# Tuning an antibody against a DUF1840 protein from Inhella

The target is a DUF1840 domain-containing protein from Inhella: MLTVFRSKAGADVLMVSAHAKALLEAMGREPAPQGVFRGPQLAEALANWAQWVPPPPAEAAPEETEDESPVTGLRQRAWPVCELLRRAQAQGVDVVWLPA

The starting binder is an antibody Fv: VH: QVHLVQSGAEVKKPGASVKVSCKASGYTFTRYAIHWVRQAPGQRLEWMGWIGGKLGYTRYSQKFQDRVTITRDTSASTAYMELSSLRSEDTAVYYCALPSDTDDADSLGIWGQGTMVTVSS VL: DIVMTQSPDSLAVSLGERATINCKSSQNLFNSDLGKNYLAWYQQKPGQPPKLLFYWGSTRASGVPDRFSGSGSGTDFTLTISSLQAEDVAVYYCHQSYNWALTFGGGTKVEIK

This is the structural model for those sequences.
């Protein structure tokens, strides 16, 4: 399943839905199949993301299990979404997410 | 329970300023924007602006942007609205409000009790 | 700026009868990606702050009785009270939030005939 992040501020950003759920949680949002960041929600999402720390790896989580983890590599995968959020905040436009 | 408690009624002369406080409890103070809305007697509700997020960005309505300042003190869980250069037309009840627990809406589900500000000479 | 126009300014309705309140925006409030309208309805009784009734046009807020319904899309919206009760005497406001600024309509005063 893919989630698309969409805004007038830039091109669509596609993300595997499990990764998008992890990102939304890290940004302080209750995960849902669709939603919107607007106004103060954009600023708060970026602030929560700036403070996000990945959970420590599980003691019994080998690299193959971590490759399937929605939080593994989230900082790298989130970069395009965070850039879209920053542009949207600067332009005063919404960012929506929805099933692709 | 989320509660917004505002400061008491004020009487001001034209040309003065007023600063209304709004103390929040029952939620993480920086999680939601706080909006300010006023209502003159017998008139419609007028949105004045909001302050939100950890960064404290503000947005003001065009009507008030030259005279209103919205601030907050996160350590006191309190937002403030200051309106300067008061006129008799600024006589109104001033409300603080915040979104209810509905995602993604700027729909104001939680309101303070209101603060009457009377501007008279 | 988005202008919100309510009609009528006031209406008197007999107990148990239907009340219909209209709200029109100067711009489309529909977000086609989400399928939602940035339109809310509020009830305000004398001496009280407003109470949220509906958001996203037709989504019911918690604790709002079933006799209330919100409908419409785009630029034209309706709040309906199917069977008016004495406790429904109030002023009703619509508001838009499409452009991150909140704009309220002029209000509709509902009274018992």

Binder residues are marked HC (heavy chain) or LC (light chain) and numbered sequentially along each chain, not by an antibody scheme. Unmarked residues belong to the target.

The site centres on Arg38 and Gly39, a loop between a strand carrying Val36 and a helix beginning at Pro40. The heavy chain meets the helix, the light chain covers Arg6, Val36 and residues from Gly92 to Val96, and both reach Arg38. Every structure and outcome here is a computed prediction, with no binding measured.

In each step, substitutions are made to the baseline, the best design so far.

## CDR-H2 and CDR-L1

Would you expect HC G52K to help this binder engage the target?

Result: No, it is predicted to hinder engagement. HC Gly52 only grazes Pro40, and with lysine there the antibody cannot be placed reliably. A long, charged side chain is probably hard to accommodate so near the start of the helix.

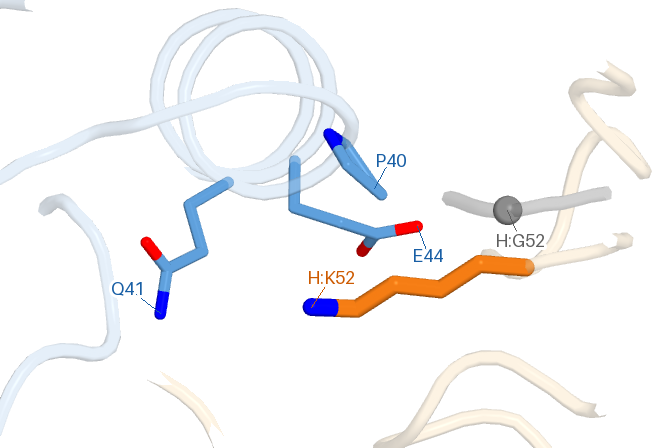
HC G52K near Pro40, Gln41 and Glu44, with the old side chain in gray, the new in orange and target residues in blue. The close-ups each come from a single predicted structure, whose polar contacts are dashed; some don't hold up in repeat predictions, and the text doesn't count them.

Can you tell whether HC K54L + LC L34D improves or worsens binding?

Result: It greatly worsens predicted binding. In the baseline, HC Lys54 hydrogen-bonds to Gln51, and LC Leu34 rests on Gly35, Val36 and Val96. The variant has no dependable binding mode. Pressing a carboxylate against two valines is probably costly, and leucine cannot replace the lysine's hydrogen bond, but the two effects cannot be separated.

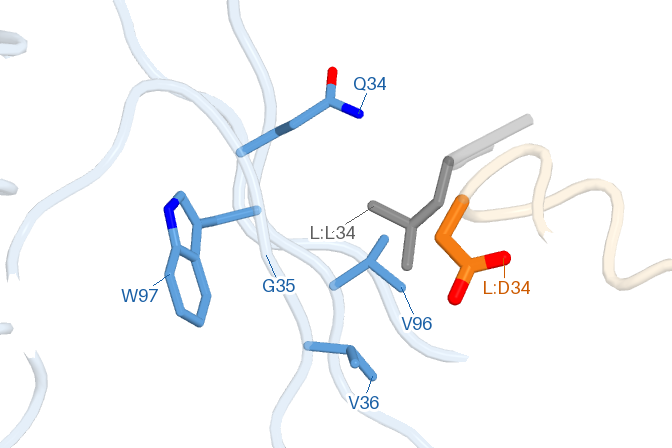
LC L34D, overlaid on the baseline pose, with Gln34, Gly35, Val36, Val96 and Trp97.

What would you expect if LC D33W were applied to the binder?

Result: Expect roughly unchanged binding, so the starting design remains the baseline. LC Asp33 forms a salt bridge with Arg6 and touches Val96. Tryptophan gives up the charge pairing and lies against Arg6, Ser7 and Val96, so its broad surface may repay what is lost.

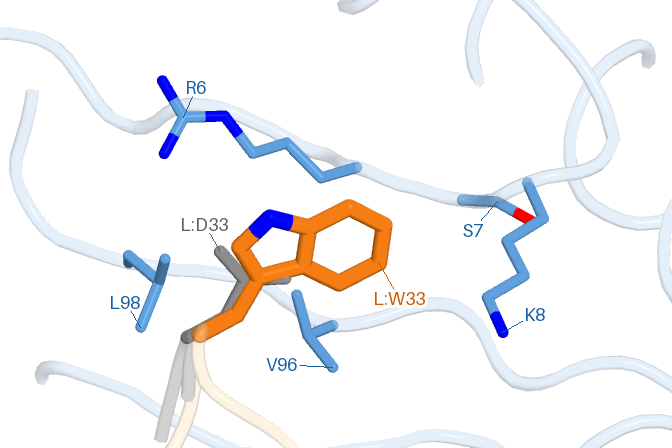
LC D33W with Arg6, Ser7, Lys8, Val96 and Leu98.

Does HC Y57I leave binding unchanged?

Result: No, predicted binding goes up, and this becomes the baseline. HC Tyr57 rests on Ala43, which isoleucine only brushes. The gains lie nearby: HC Gly53 and HC Lys54 form backbone hydrogen bonds with Glu44, and the lysine also bonds to Asn48, although HC Ala33 leaves Pro40. The smaller side chain may let CDR-H2 settle differently along the helix.

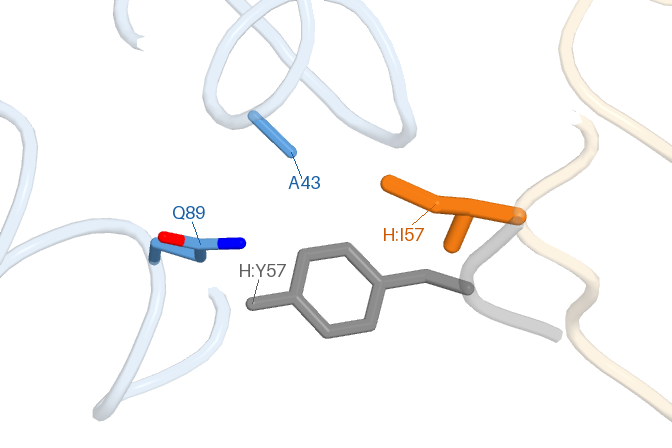
HC Y57I with Ala43 and Gln89.

## Around the Arg38 loop

Would you expect LC W100H to help the binder engage the target?

Result: No, modelled engagement is far poorer. LC Trp100, in CDR-L3, spans Arg38, Gly39, Leu42, Gly92 and Val93 and hydrogen-bonds to Asp94. Histidine yields no trustworthy complex. It seems a poor replacement in this baseline, but with no new contacts to inspect, the cause is uncertain.

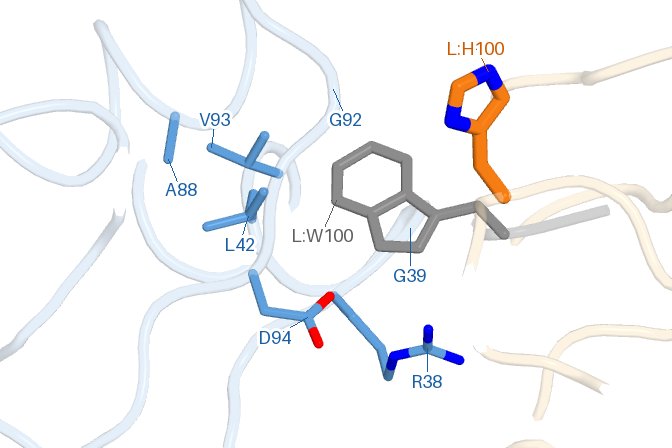
LC W100H, overlaid on the baseline pose, with Arg38, Gly39, Leu42, Gly92, Val93 and Asp94.

Does HC I57L + LC Y38K improve or worsen binding?

Result: It sharply worsens predicted binding, leaving no well-defined complex. HC Ile57 hardly reaches Ala43, and leucine is a conservative replacement. LC Tyr38 lies against Arg38 and hydrogen-bonds to Asp94, so lysine would remove a ring and put a positive charge beside the arginine. That is the likelier cause, though neither substitution is tested alone.

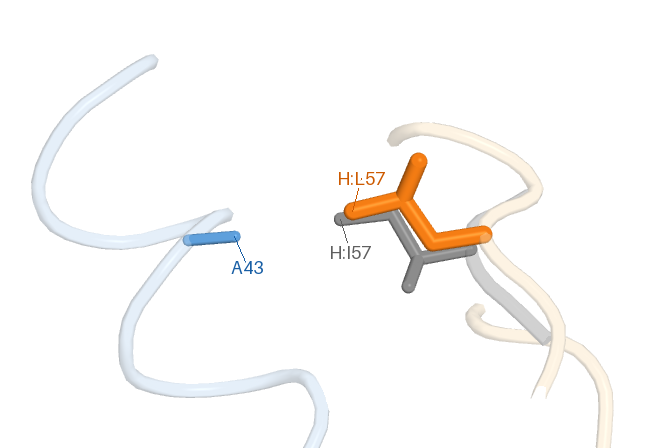
HC I57L, overlaid on the baseline pose, with Ala43.

What would you expect from HC W50I + LC Y38G?

Result: Expect much weaker binding. HC Trp50 covers Gly39 and Pro40, while LC Tyr38 engages Arg38 and Asp94. Without both rings, the antibody finds no convincing position. The loop presumably loses support from both chains, though the share of each is unknown.

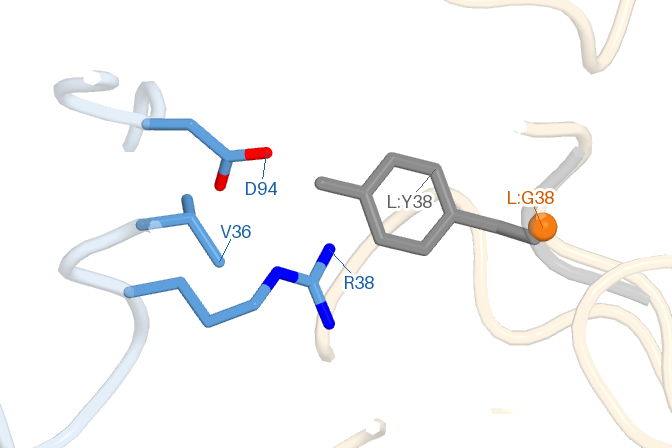
LC Y38G, overlaid on the baseline pose, with Val36, Arg38 and Asp94.

Does HC G52V + HC D106L leave binding unchanged?

Result: No, predicted binding rises, and both substitutions join the baseline. HC Val52 sits against Pro40, which glycine only skimmed. In CDR-H3, HC Leu106 trades a salt bridge with Arg38 for packing against Arg38 and Pro40. HC Ala33 returns to Pro40 and HC Ile57 closes on Ala43, while the backbone bonds to Glu44 disappear. A nonpolar enclosure around the proline ring may outweigh the lost polar contacts, but the credit belongs to the pair.

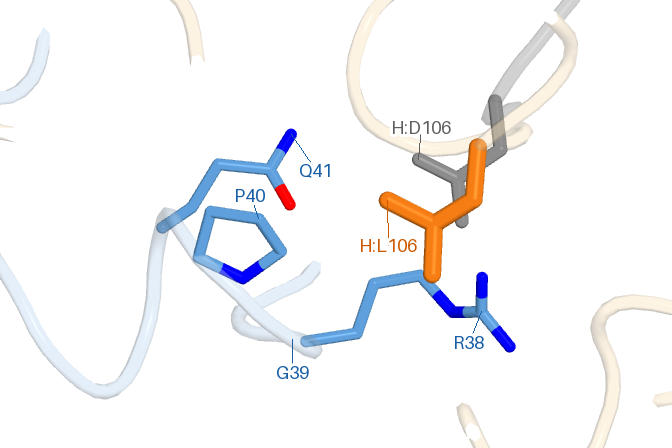
HC D106L with Arg38, Gly39, Pro40 and Gln41.

Would you expect LC W100Q to help engagement?

Result: No, modelled engagement seems unaffected, and tryptophan stays. Glutamine retains only Gly92 from the broad footprint of LC Trp100 and loses the bond to Asp94. Elsewhere, HC Asp104 gains a salt bridge with Arg29, which may compensate. Histidine was tried on an earlier baseline, so the contrast could reflect the revised heavy chain as much as the side chain itself.

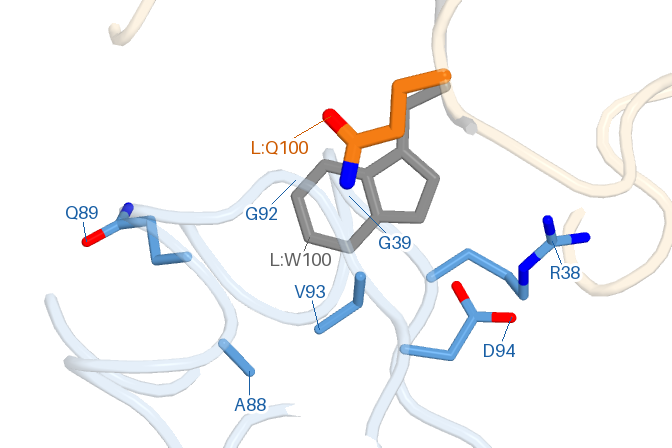
LC W100Q with Arg38, Gly39, Gln89, Gly92, Val93 and Asp94.

## CDR-L1 and CDR-H3

Can you tell whether LC D33Q improves or worsens binding?

Result: Neither; the prediction looks neutral, and aspartate stays. Glutamine loses the salt bridge to Arg6 but still lies against Val96 and Leu98. Together with the tryptophan variant at this position, this suggests that the charge is dispensable when packing is preserved.

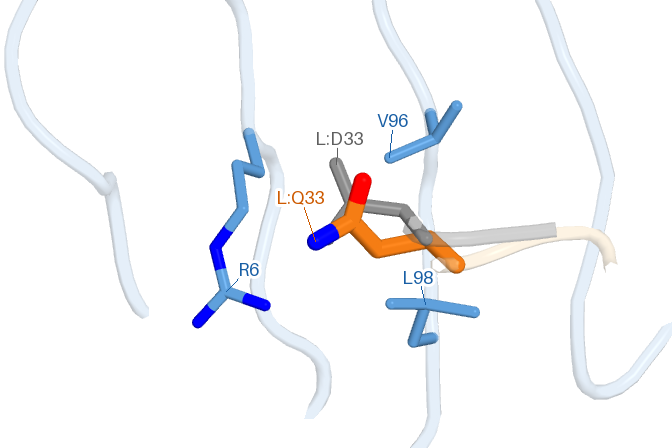
LC D33Q with Arg6, Val96 and Leu98.

What would you expect if HC D104N were applied?

Result: Expect about the same binding, so the baseline holds. HC Asp104 touches Val36 in this baseline, whereas asparagine hydrogen-bonds to Arg38. A polar side chain of similar size apparently exchanges one modest contact for another.

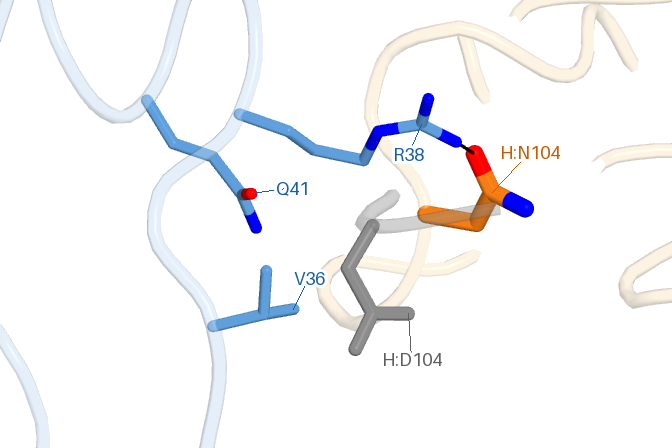
HC D104N with Val36, Arg38 and Gln41.

Does HC L106D + LC L34I leave binding unchanged?

Result: No, predicted binding goes down. HC Asp106 recovers its salt bridge with Arg38 at the expense of leucine's packing on Arg38 and Pro40. LC Ile34 meets Val36 and Val96 as leucine did, but its neighbour LC Asp33 loses the bridge to Arg6. This fits a preference for a nonpolar side chain at HC position 106, although the light-chain substitution may contribute.

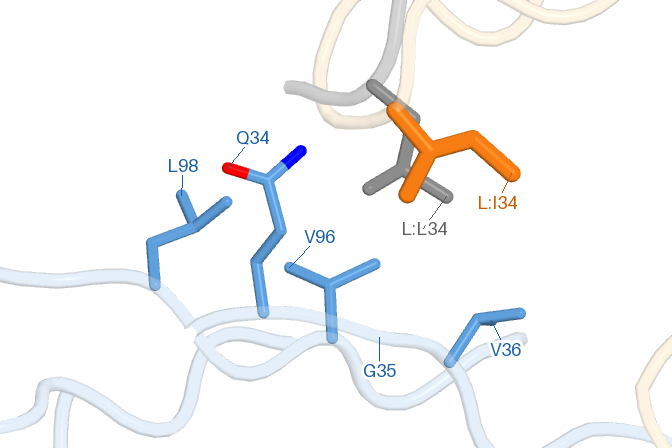
LC L34I with Gln34, Gly35, Val36, Val96 and Leu98.

Would you expect HC S107T to help the binder engage the target?

Result: Yes, it is predicted to help, and it enters the baseline. Neither serine nor threonine makes lasting contact with the target, so the contacts do not explain the gain. The branched side chain might steady CDR-H3 beside HC Leu106.

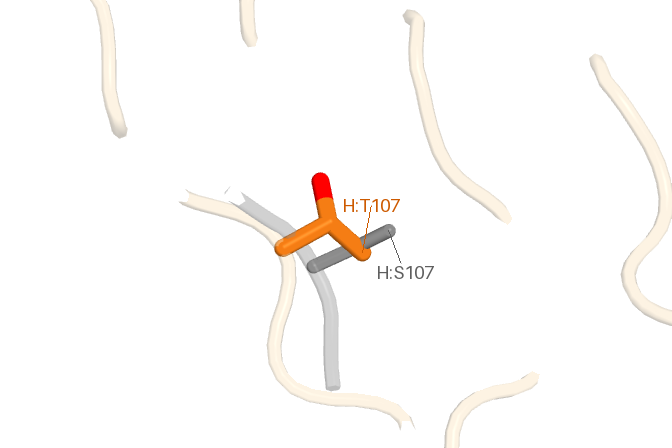
HC S107T, with no target residue near enough to be drawn.

Does LC D33S + LC S97D improve or worsen binding?

Result: It worsens predicted binding. LC Ser33 keeps Val96 but loses Arg6 and Leu98. LC Asp97 retains the backbone hydrogen bond to Arg38 and replaces serine's other hydrogen bond with a salt bridge. HC Leu106 also gains contact with Pro40, and LC Tyr38 a bond to Asp94. Reduced packing at LC position 33, or the cost of stripping water from the new carboxylate, could outweigh these gains.

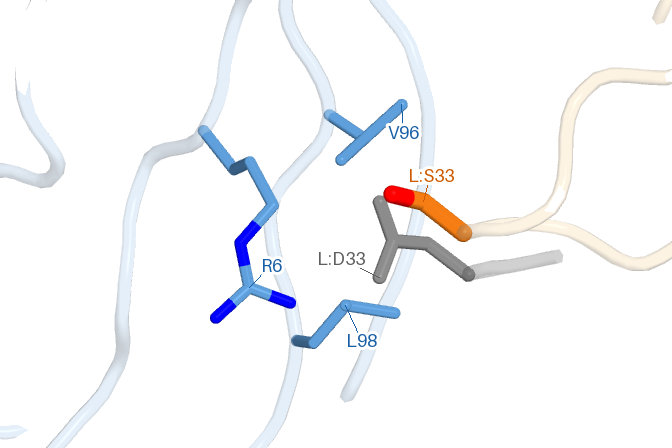
LC D33S with Arg6, Val96 and Leu98.

What would you expect from HC D104Y?

Result: Expect weaker binding. In the current baseline, HC Asp104 forms a salt bridge with Arg38. Tyrosine instead spreads over Arg29, Val36 and Gln41, with a hydrogen bond to Arg29 and a backbone bond to Arg38. Other contacts form around the site, but HC Ala105 leaves Gln41 and LC Ser97 loses a hydrogen bond to Arg38. The bulky ring may disturb an arrangement that small polar residues preserve, so a wider footprint need not be a better one.

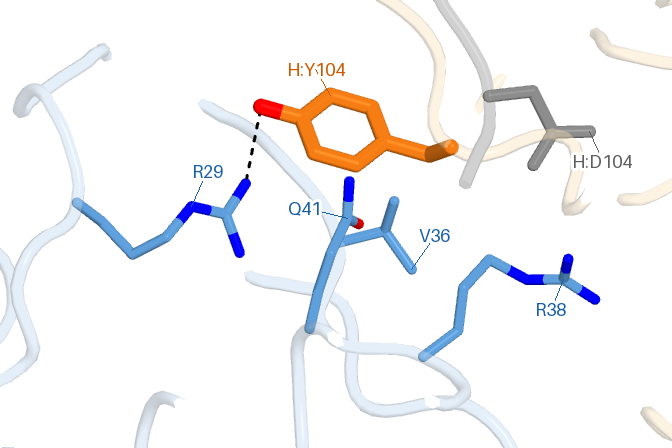
HC D104Y with Arg29, Val36, Arg38 and Gln41.

Does HC T102N leave binding unchanged?

Result: Yes, predicted binding is about the same, and threonine stays. Neither residue holds a contact with the target, yet the loop's contacts shift. HC Asp104 moves its salt bridge from Arg38 to Arg29 and touches Val36, HC Asp103 replaces HC Ala105 against Gln41, and LC Ser97 loses a bond to Arg38. CDR-H3 appears to have alternative arrangements of similar merit.

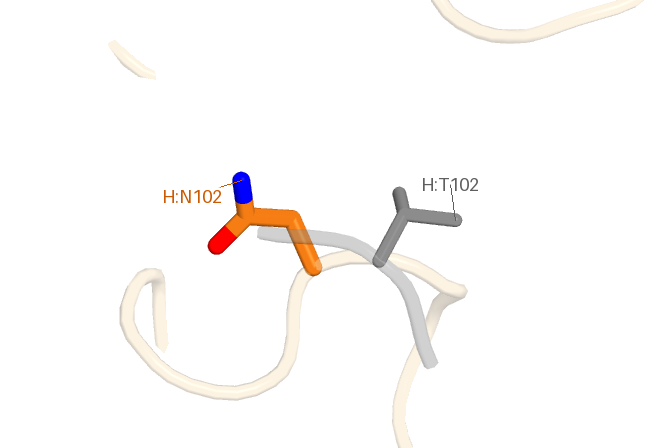
HC T102N, with no target residue near enough to be drawn.

## CDR-H2 and the CDR3 loops

Would you expect HC W50P to help engagement?

Result: No, it is predicted to hinder engagement severely. HC Trp50 covers Gly39, Pro40 and Ala43, whereas proline scarcely reaches Pro40. HC Arg59 also loses its hydrogen bond to the Gln89 backbone, and LC Asp33 leaves Leu98. The missing aromatic surface is a likely cause, and proline may also distort the strand leading into CDR-H2.

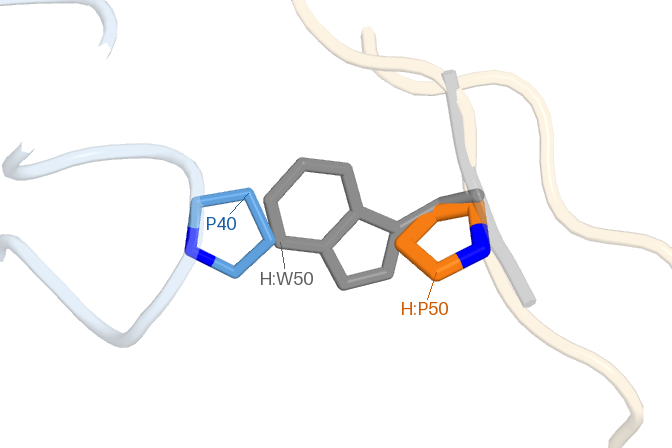
HC W50P with Pro40, the baseline binder overlaid on the variant's pose.

Can you tell whether HC T102N + LC Y98F improves or worsens binding?

Result: Neither; the prediction looks neutral, and the baseline holds. LC Tyr98 lies against Lys8 and hydrogen-bonds to it. Phenylalanine, lacking the hydroxyl, leaves Lys8 and makes a backbone hydrogen bond to Arg38. The other shifts match those of HC T102N alone, suggesting that the Lys8 contact is replaceable.

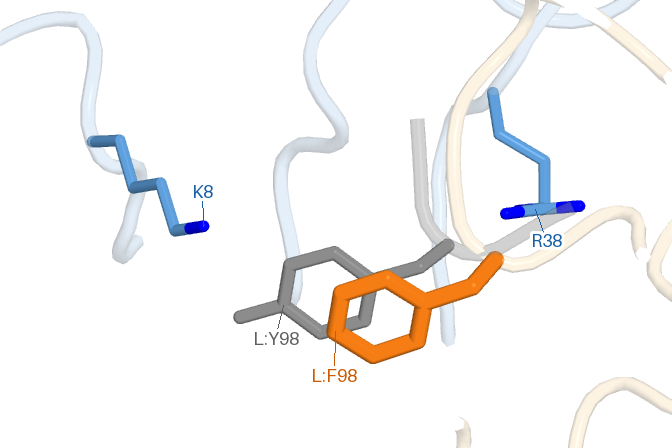
LC Y98F with Lys8 and Arg38.

## The interface as a whole

The best design carries HC G52V + HC Y57I + HC D106L + HC S107T, with the light chain unchanged: VH: QVHLVQSGAEVKKPGASVKVSCKASGYTFTRYAIHWVRQAPGQRLEWMGWIVGKLGITRYSQKFQDRVTITRDTSASTAYMELSSLRSEDTAVYYCALPSDTDDALTLGIWGQGTMVTVSS VL: DIVMTQSPDSLAVSLGERATINCKSSQNLFNSDLGKNYLAWYQQKPGQPPKLLFYWGSTRASGVPDRFSGSGSGTDFTLTISSLQAEDVAVYYCHQSYNWALTFGGGTKVEIK

It is predicted to be far better than the starting design, and its modelled interface is moderately confident.

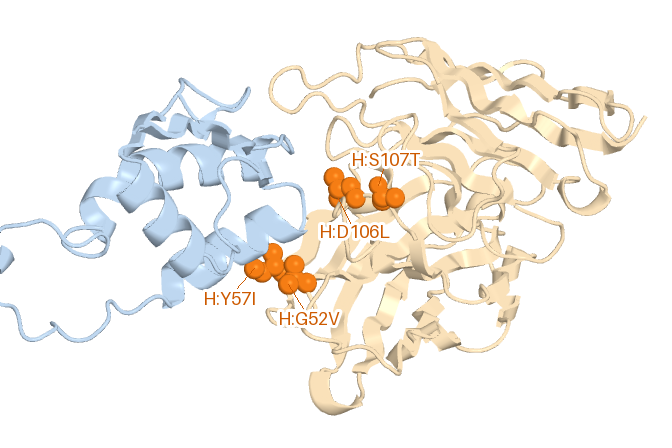
The whole final complex, with the target in pale blue, the binder in pale orange and side chains that differ from the start as orange spheres.

The predictions favor a nonpolar cradle for Gly39, Pro40 and Ala43, built from HC Trp50, HC Ala33 and the compact, branched HC Val52 and HC Ile57. Around Arg38, they favor packing from HC Leu106 and LC Tyr38, hydrogen bonds from LC Ser97, and a small polar residue at HC position 104. HC Val52 and HC Leu106 are supported as a pair, while HC Thr107 seems to help indirectly.

On the strands, the favored design keeps the hydrophobic LC Leu34 against Val36 and Val96, while LC position 33 accepts aspartate, glutamine or tryptophan. LC Trp100 covers much of the site, though glutamine matches it in one baseline.

The predictions argue against proline at HC position 50, lysine at HC position 52, tyrosine at HC position 104 and histidine at LC position 100. Paired substitutions also caution, less directly, against adding charge at LC positions 34, 38 or 97, or removing the ring of LC Tyr38. Above all, they favor keeping close packing around Arg38 and Pro40 over trading it for another salt bridge.